# Designing an antibody Fv against a Microbacterium WXG100 protein

The target was a WXG100 family type VII secretion target from Microbacterium.

Target sequence: MPHHVPPPDPVYGASDAWIADLVTSAIVIVREVVADLQVSVAALSALESRVSWEGPAARAFRSRADQLCGSGIQSADSLGAALDDLRTVRDRVWVILGDGGHG

Starting heavy chain (HC) and light chain (LC), each numbered sequentially: VH: EVQLVESGGGLVQPGGSLRLSCAASGFTSSSRNMHWVRQAPGKGLEWVASIYRSTGRTYYADSVKGRFTISADTSKNTAYLQMNSLRAEDTAVYYCARDGLFQLYVFAYWGQGTLVTVSS VL: DIQMTQSPSSLSASVGDRVTITCRASQSIYNFLAWYQQKPGKAPKLLIYSASTLESGVPSRFSGSRSGTDFTLTISSLQPEDFATYYCQQDLSSSYTFGQGTKVEIK

Here is the predicted structure of the unmutated complex.
Amino acid sequence: MPHHVPPPDPVYGASDAWIADLVTSAIVIVREVVADLQVSVAALSALESRVSWEGPAARAFRSRADQLCGSGIQSADSLGAALDDLRTVRDRVWVILGDGGHG
Amino acid sequence: EVQLVESGGGLVQPGGSLRLSCAASGFTSSSRNMHWVRQAPGKGLEWVASIYRSTGRTYYADSVKGRFTISADTSKNTAYLQMNSLRAEDTAVYYCARDGLFQLYVFAYWGQGTLVTVSS
Amino acid sequence: DIQMTQSPSSLSASVGDRVTITCRASQSIYNFLAWYQQKPGKAPKLLIYSASTLESGVPSRFSGSRSGTDFTLTISSLQPEDFATYYCQQDLSSSYTFGQGTKVEIK
Repeated sequence: MPHHVPPPDPVYGASDAWIADLVTSAIVIVREVVADLQVSVAALSALESRVSWEGPAARAFRSRADQLCGSGIQSADSLGAALDDLRTVRDRVWVILGDGGHG
Repeated sequence: EVQLVESGGGLVQPGGSLRLSCAASGFTSSSRNMHWVRQAPGKGLEWVASIYRSTGRTYYADSVKGRFTISADTSKNTAYLQMNSLRAEDTAVYYCARDGLFQLYVFAYWGQGTLVTVSS
Repeated sequence: DIQMTQSPSSLSASVGDRVTITCRASQSIYNFLAWYQQKPGKAPKLLIYSASTLESGVPSRFSGSRSGTDFTLTISSLQPEDFATYYCQQDLSSSYTFGQGTKVEIK
């Protein structure tokens, strides 16, 4: 008698669980980018504080450094909002896949 | 200087209600995630509730779900915890906490705490 | 919910000792773990986030590490001001959970 075992269908919960893992991987990457921004902003701020003399060049450097730090801070804020969205998606996927109901 | 200041704690009878406030000041970004964490006398830390300011989503510990409501007023940089149907086991110091700009989803800033005592 | 099991519950050590505190997650939490220090009567203070990243202003004698679901806080040379209770916390889930705490006492 032929042993007919159909190919295992993906277990829908298990198959779709990689979607939550993929979103989690994206969260990890974005958090790493935010950490890199922190390092860059901190380094630039430290360099700015070491520029203590006055003059046109010092003022131009401080102005440019302030602008770059501000841009870095604004980028971190935007990435934080994106992370909130990603976590919302992941949490919704977890509920759909794992906590006993489809909705 | 950055600050989180809790208020609204006190003595309340079981079944009663309280509203806690957490005023944030000195932060460059006014719209970050806010959290409530409690600590019963002599016990460890317990997360209670969070509000994600960018999405407006709220999350609650199972122990308080249906009884507590977290909310925020962006114009005042203030988060609130409405606590209803209070029980003796809700007795704790309640801390508010906030994410850092870069330290996301961890409690980078904490208030001083406000004591809630639920007793007959 | 993701459970965080912290050990030991307490320990006593001498100034200069290497102290190790462990925290085990009930499932994979990647590097989504933070460590906090709390002194009596004070709010907790963030020490480490993302398992191993030191918060600004935290002394370099503190370090964090991960092996699978096991996380370790190490104090390389215990100082008198390190007398405190330490908590781990996972931030993978939006339903955050803490370990039960480890009280470090100076002998």

All complexes were modelled, so structures and binding outcomes alike are predictions rather than measurements.

## The heavy-chain loops along the target helices

The first candidate changed HC Tyr59 to Lys and HC Phe102 to Tyr, and ranked far worse than the starting design, which remained the reference. HC Tyr59 had hydrogen bonded to target Asp91, while HC Phe102 had rested against target Val34, Leu37, Gln38, Val41 and Ala76. A hydroxyl may suit that largely hydrophobic patch poorly, but the new complex was too uncertain to show the cause.

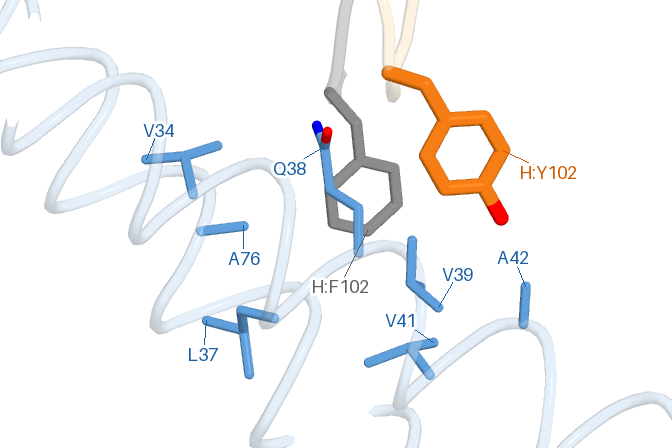
HC Phe102 to Tyr, with the old side chain gray, the new one orange, and target residues including Val34, Leu37 and Val41 blue. The close-ups each come from a single predicted structure, whose polar contacts are dashed; the discussion ignores those that don't recur across predictions.

HC Tyr105 to Ala with LC Ser94 to Gly was expected to give a weaker binder. The tyrosine had touched target Leu83 and Arg87 and hydrogen bonded to the Asp84 side chain and nearby backbone. Alanine made no lasting contact, and the binder shifted. The glycine still bonded to target Asp91, using a backbone hydrogen bond, so the missing tyrosine seemed the likelier cause.

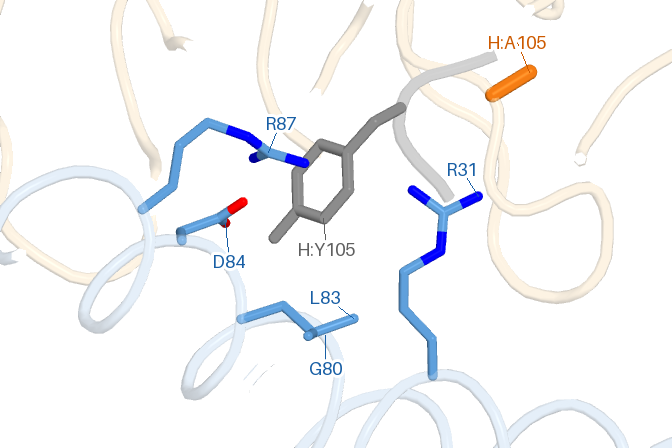
HC Tyr105 to Ala, beside target Leu83, Asp84 and Arg87.

Changing HC Arg57 to Ser and HC Phe102 to Ile lowered the ranking sharply. The arginine had leaned on target Thr88, close to the like charge of Arg92. Any relief of repulsion was apparently outweighed, perhaps by losing the broad aromatic ring, though this candidate could not be placed reliably on the target.

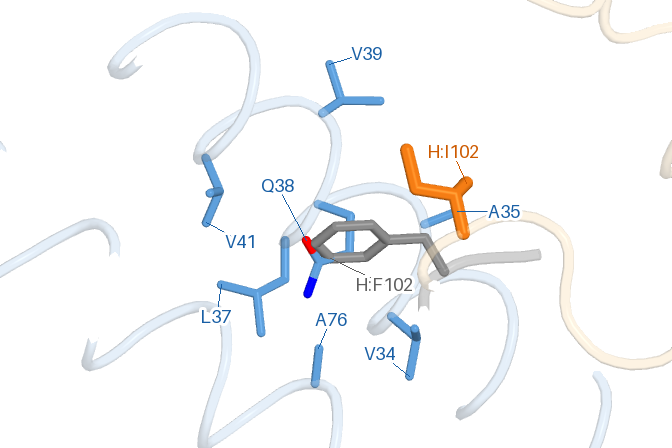
HC Phe102 to Ile, beside target Val34, Leu37, Gln38 and Val41.

HC Tyr52 to Val plus LC Ser95 to His ranked better and became the reference. Valine kept the tyrosine's contact with target Asp84, while HC Thr55 lost its own. Neither serine nor histidine at LC position 95 steadily touched the target, so the contacts did not explain the gain.

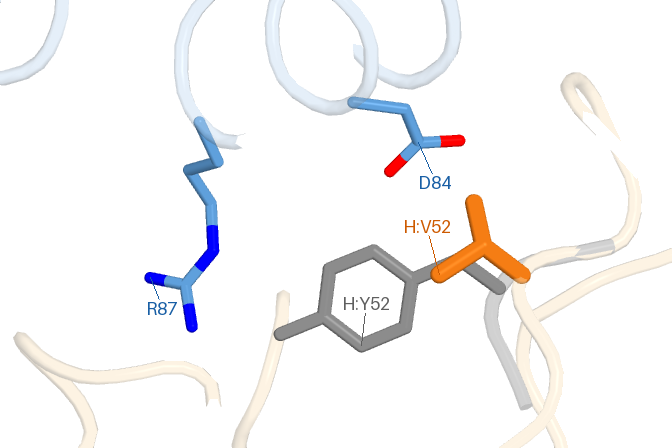
HC Tyr52 to Val, near target Asp84 and Arg87.

With HC Val52 to Asn and HC Leu101 to Ile, predicted binding was essentially unchanged, and the reference stayed. Asparagine added a hydrogen bond to target Asp84. Isoleucine reached only target Ala76, where leucine had also met Ile73 and Asp77, and HC Phe102 lost target Val34. Gains and losses may have cancelled.

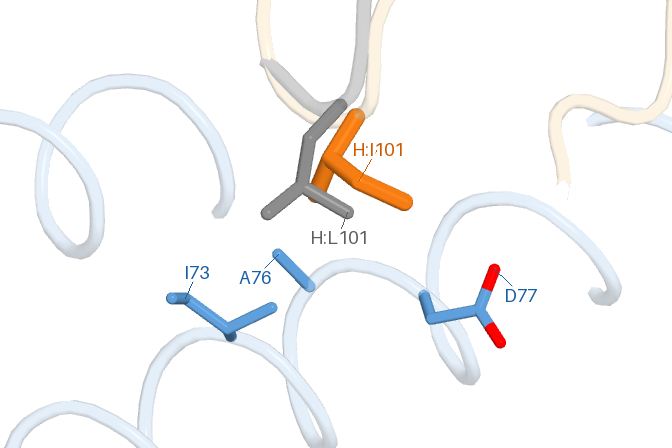
HC Leu101 to Ile, near target Ile73, Ala76 and Asp77.

A candidate carrying HC Arg32 to Asn and HC Tyr105 to Phe was expected to be a much weaker binder. It removed both the charge that formed a salt bridge with target Asp77 and the hydroxyl available to target Asp84. No dependable complex emerged, but these acidic residues plausibly needed their partners.

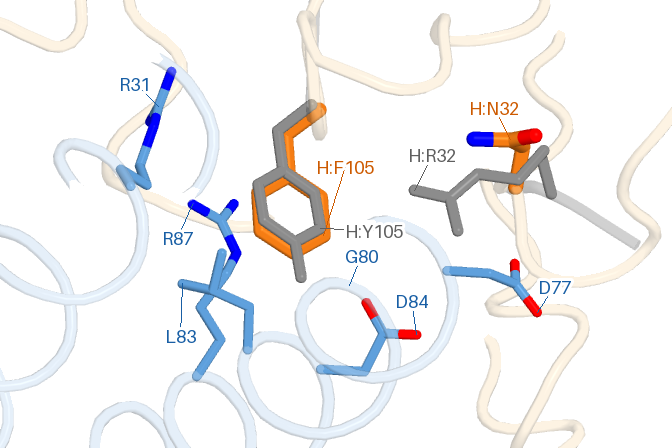
HC Tyr105 to Phe and HC Arg32 to Asn, overlaid on the reference pose near target Asp77, Asp84 and Arg87.

HC Phe102 to Arg together with LC Leu92 to Tyr ranked far worse. The leucine had made a backbone hydrogen bond with target Arg90, and the phenylalanine had covered the patch around target Leu37 and Ala76. Burying a charge there would probably be costly, although the model was too unsettled to reveal new contacts.

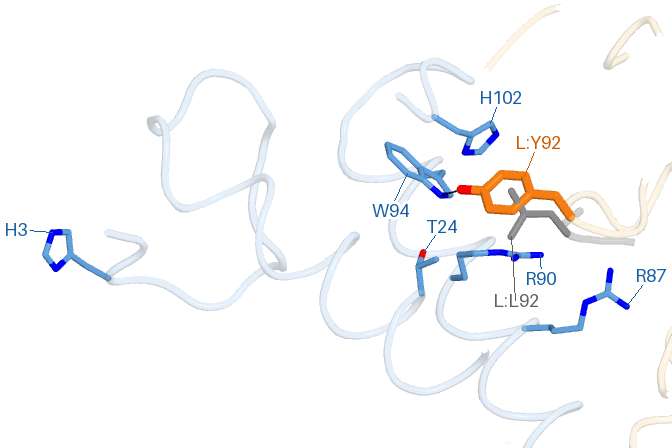
LC Leu92 to Tyr, near target Thr24, Arg90 and Trp94.

## Around target Ile73 and Asp84

Pairing HC Ser29 to Phe with HC Leu101 to Ile gave a stronger predicted binder, and both substitutions entered the reference. The serine had made no persistent contact, whereas phenylalanine reached target Ile73. Isoleucine this time retained target Ile73, Ala76 and Asp77. HC Phe102 traded target Val34 for Ile73, LC Ser94 gained a hydrogen bond to target Arg87, and LC Tyr49 lost one to target Gln38. A hydrophobic cluster around target Ile73 may explain the pair's benefit.

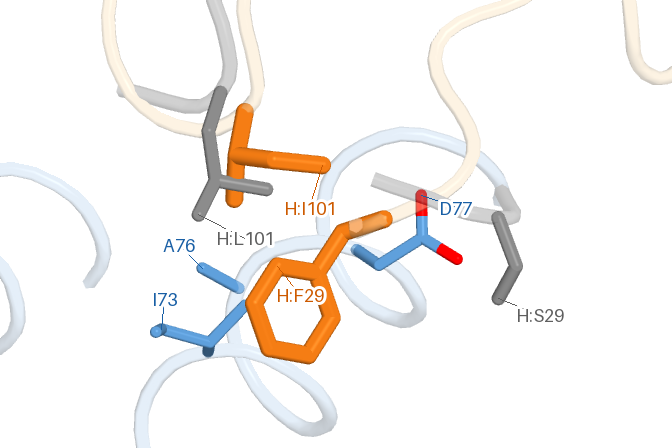
HC Leu101 to Ile and HC Ser29 to Phe, beside target Ile73, Ala76 and Asp77.

HC Phe29 to Ala with HC Tyr105 to Phe ranked worse than this new reference. Alanine no longer reached target Ile73. The new phenylalanine kept target Leu83 and Arg87 and added Ile27 and Arg31, but lost the hydrogen bonds to Asp84. HC Ser54 and HC Tyr59 also lost hydrogen bonds, so the added ring contacts apparently did not cover the combined cost.

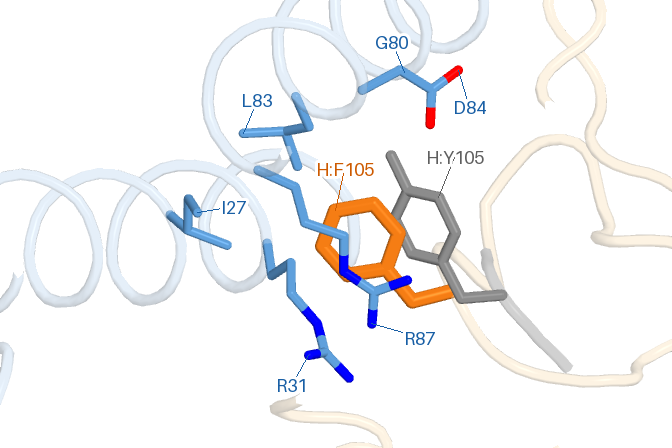
HC Tyr105 to Phe, among target Ile27, Arg31, Leu83, Asp84 and Arg87.

For HC Ile101 to Phe and HC Tyr105 to Ile, the prediction was much weaker binding. The bulkier phenylalanine gave up target Ile73 and Ala76 and only grazed Asp77, while isoleucine held none of the tyrosine's contacts. The binder moved, and HC Phe102 lost target Leu37, suggesting that shape mattered as well as hydrophobicity.

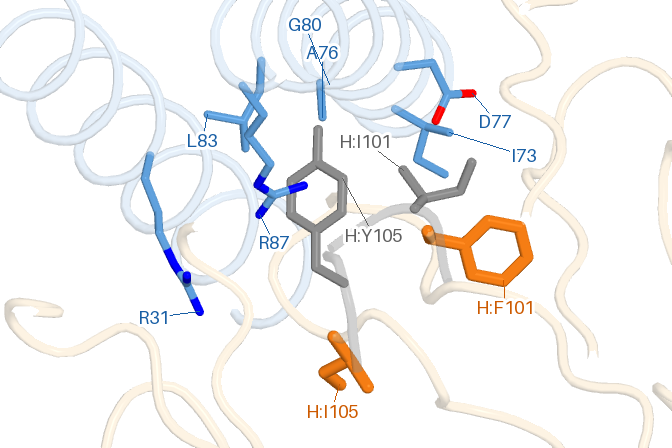
HC Ile101 to Phe and HC Tyr105 to Ile, near target Ile73, Asp77, Leu83 and Arg87.

HC Ile101 to Met alongside LC Tyr30 to Leu ranked far below the reference. The isoleucine had sat against target Ile73, Ala76 and Asp77, and the tyrosine against target Pro6, Thr24 and Val28. Two separate patches were altered at once, and without a trustworthy complex the loss could not be assigned to either.

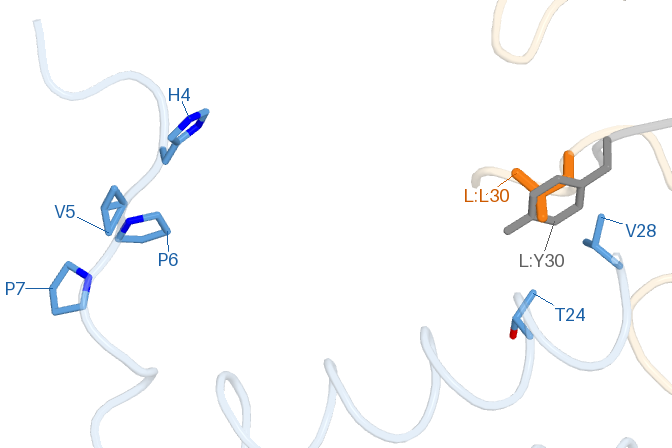
LC Tyr30 to Leu, near target Pro6, Thr24 and Val28.

The combination of HC Val52 to Met and HC Tyr105 to Val was expected to bind far more weakly. Methionine preserved the contact with target Asp84, but the new valine found no steady partner. The binder shifted, and HC Ser54 and HC Tyr59 lost their hydrogen bonds to target Asp84 and Asp91, respectively. A new salt bridge from HC Arg57 to target Asp85 evidently did not compensate.

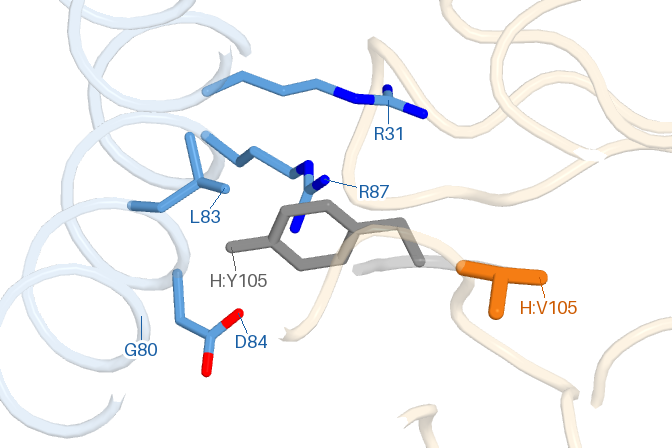
HC Tyr105 to Val, beside target Leu83, Asp84 and Arg87.

## The light chain near target Thr24 and Arg31

HC Phe29 to Asp with LC Phe32 to Ile ranked much worse. Aspartate lost the contact with target Ile73. On the light chain, phenylalanine had spanned target Ile27, Val28 and Arg31, whereas isoleucine met only Arg31. Both substitutions gave up hydrophobic contact, a plausible reason for the drop.

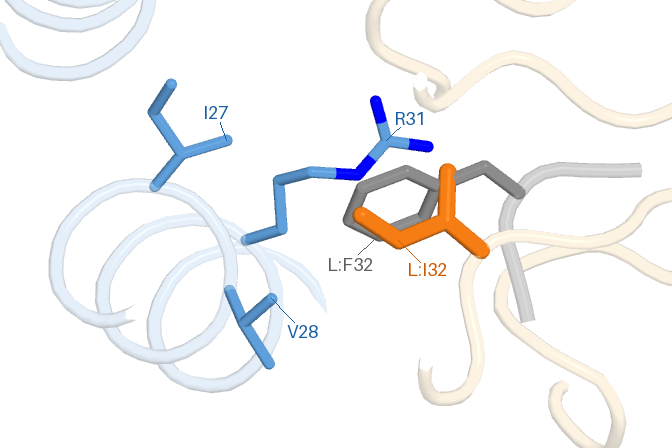
LC Phe32 to Ile, beside target Ile27, Val28 and Arg31.

LC Ser50 to Asn and LC Leu92 to Phe together were expected to strengthen binding, and this candidate became the reference. Asparagine hydrogen bonded to target Arg31, which serine had only brushed, although HC Leu104 lost its backbone bond to that arginine. Phenylalanine kept the backbone bond with target Arg90 and added contacts with Thr24 and Trp94. Greater reach at either position may have helped.

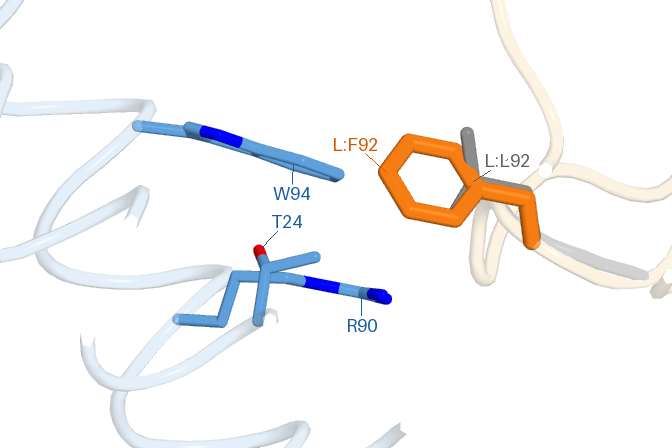
LC Leu92 to Phe, among target Thr24, Arg90 and Trp94.

After LC Tyr30 to Leu and LC Tyr96 to Glu, the ranking fell. Leucine only skimmed target Thr24 and Val28, where the ring had rested. Glutamate, despite its complementary charge, scarcely reached target Arg87, to which LC Tyr96 had hydrogen bonded. HC Tyr105 also lost its bond to the backbone of target Asp84. Both replacements may simply have been too short.

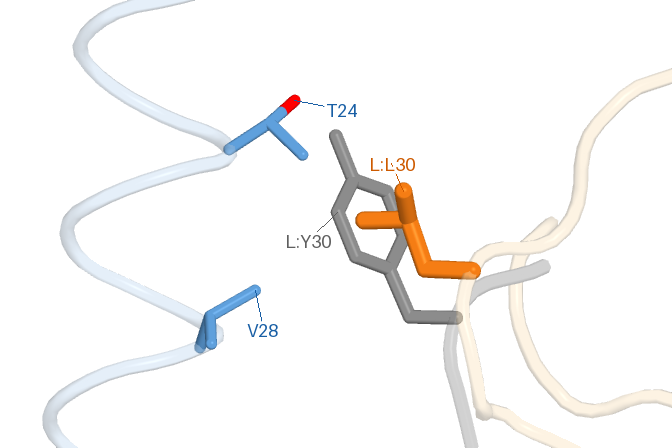
LC Tyr30 to Leu, beside target Thr24 and Val28.

LC Phe32 to Tyr with LC Asn50 to Ser ranked about level with the reference, which was retained. Tyrosine kept target Val28 and Arg31 but not Ile27, and serine lost the hydrogen bond to Arg31. Hydrogen bonds returned between HC Leu104 and target Arg31 and between LC Tyr49 and target Gln38, possibly offsetting those losses.

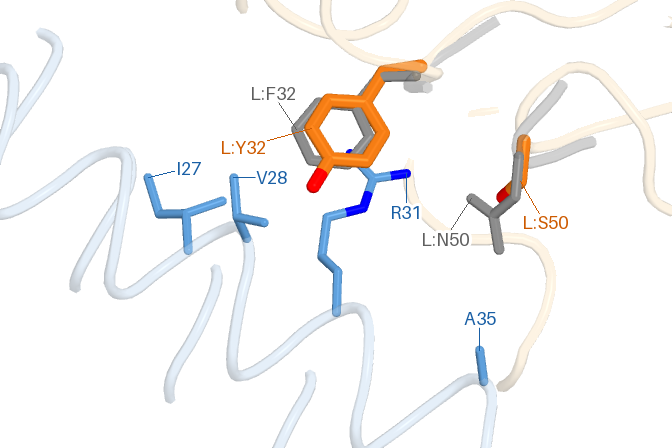
LC Phe32 to Tyr and LC Asn50 to Ser, near target Ile27, Val28, Arg31 and Ala35.

## The interface as a whole

The best design ranked far better than the start and had a confidently modelled interface. It carried HC Phe29, HC Val52, HC Ile101, LC Asn50, LC Phe92 and LC His95. These arrived in pairs, so none earned individual credit.

Final sequences: VH: EVQLVESGGGLVQPGGSLRLSCAASGFTFSSRNMHWVRQAPGKGLEWVASIVRSTGRTYYADSVKGRFTISADTSKNTAYLQMNSLRAEDTAVYYCARDGIFQLYVFAYWGQGTLVTVSS VL: DIQMTQSPSSLSASVGDRVTITCRASQSIYNFLAWYQQKPGKAPKLLIYNASTLESGVPSRFSGSRSGTDFTLTISSLQPEDFATYYCQQDFSSHYTFGQGTKVEIK

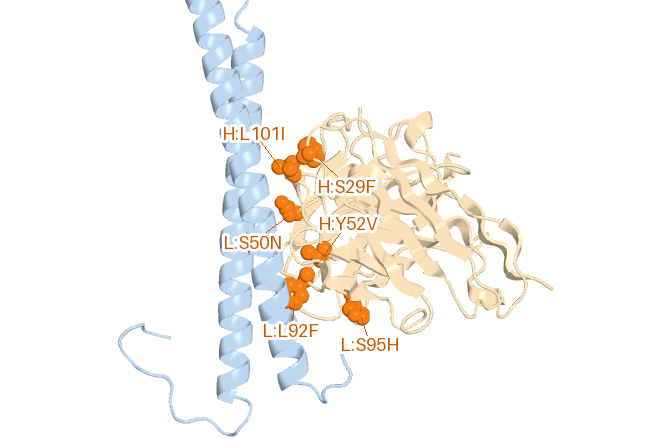
The final complex, with the target pale blue, the binder pale orange and side chains that differ from the start as orange spheres.

The predictions favored tyrosine at HC position 105, offering a ring to target Leu83 and Arg87 and hydrogen bonds to Asp84. The patch around target Leu37, Val41, Ile73 and Ala76 suited HC Phe102 beside a branched aliphatic residue at HC position 101. HC Phe29 was also favored, though its contact with target Ile73 was not evident in the final model.

Along target Thr24 to Arg31 and at Trp94, the predictions preferred aromatic side chains: LC Tyr30, LC Phe92, and phenylalanine or perhaps tyrosine at LC position 32. Charged target residues kept polar partners, with HC Arg32 at target Asp77, HC Tyr59 at target Asp91, LC Asp91 at target Arg31 and LC Tyr96 at target Arg87.

With the caution that every substitution had a companion, the predictions argued against replacing HC Phe102 or HC Tyr105, even conservatively, putting charge against the hydrophobic patch, or exchanging the light chain's contacting rings for smaller side chains.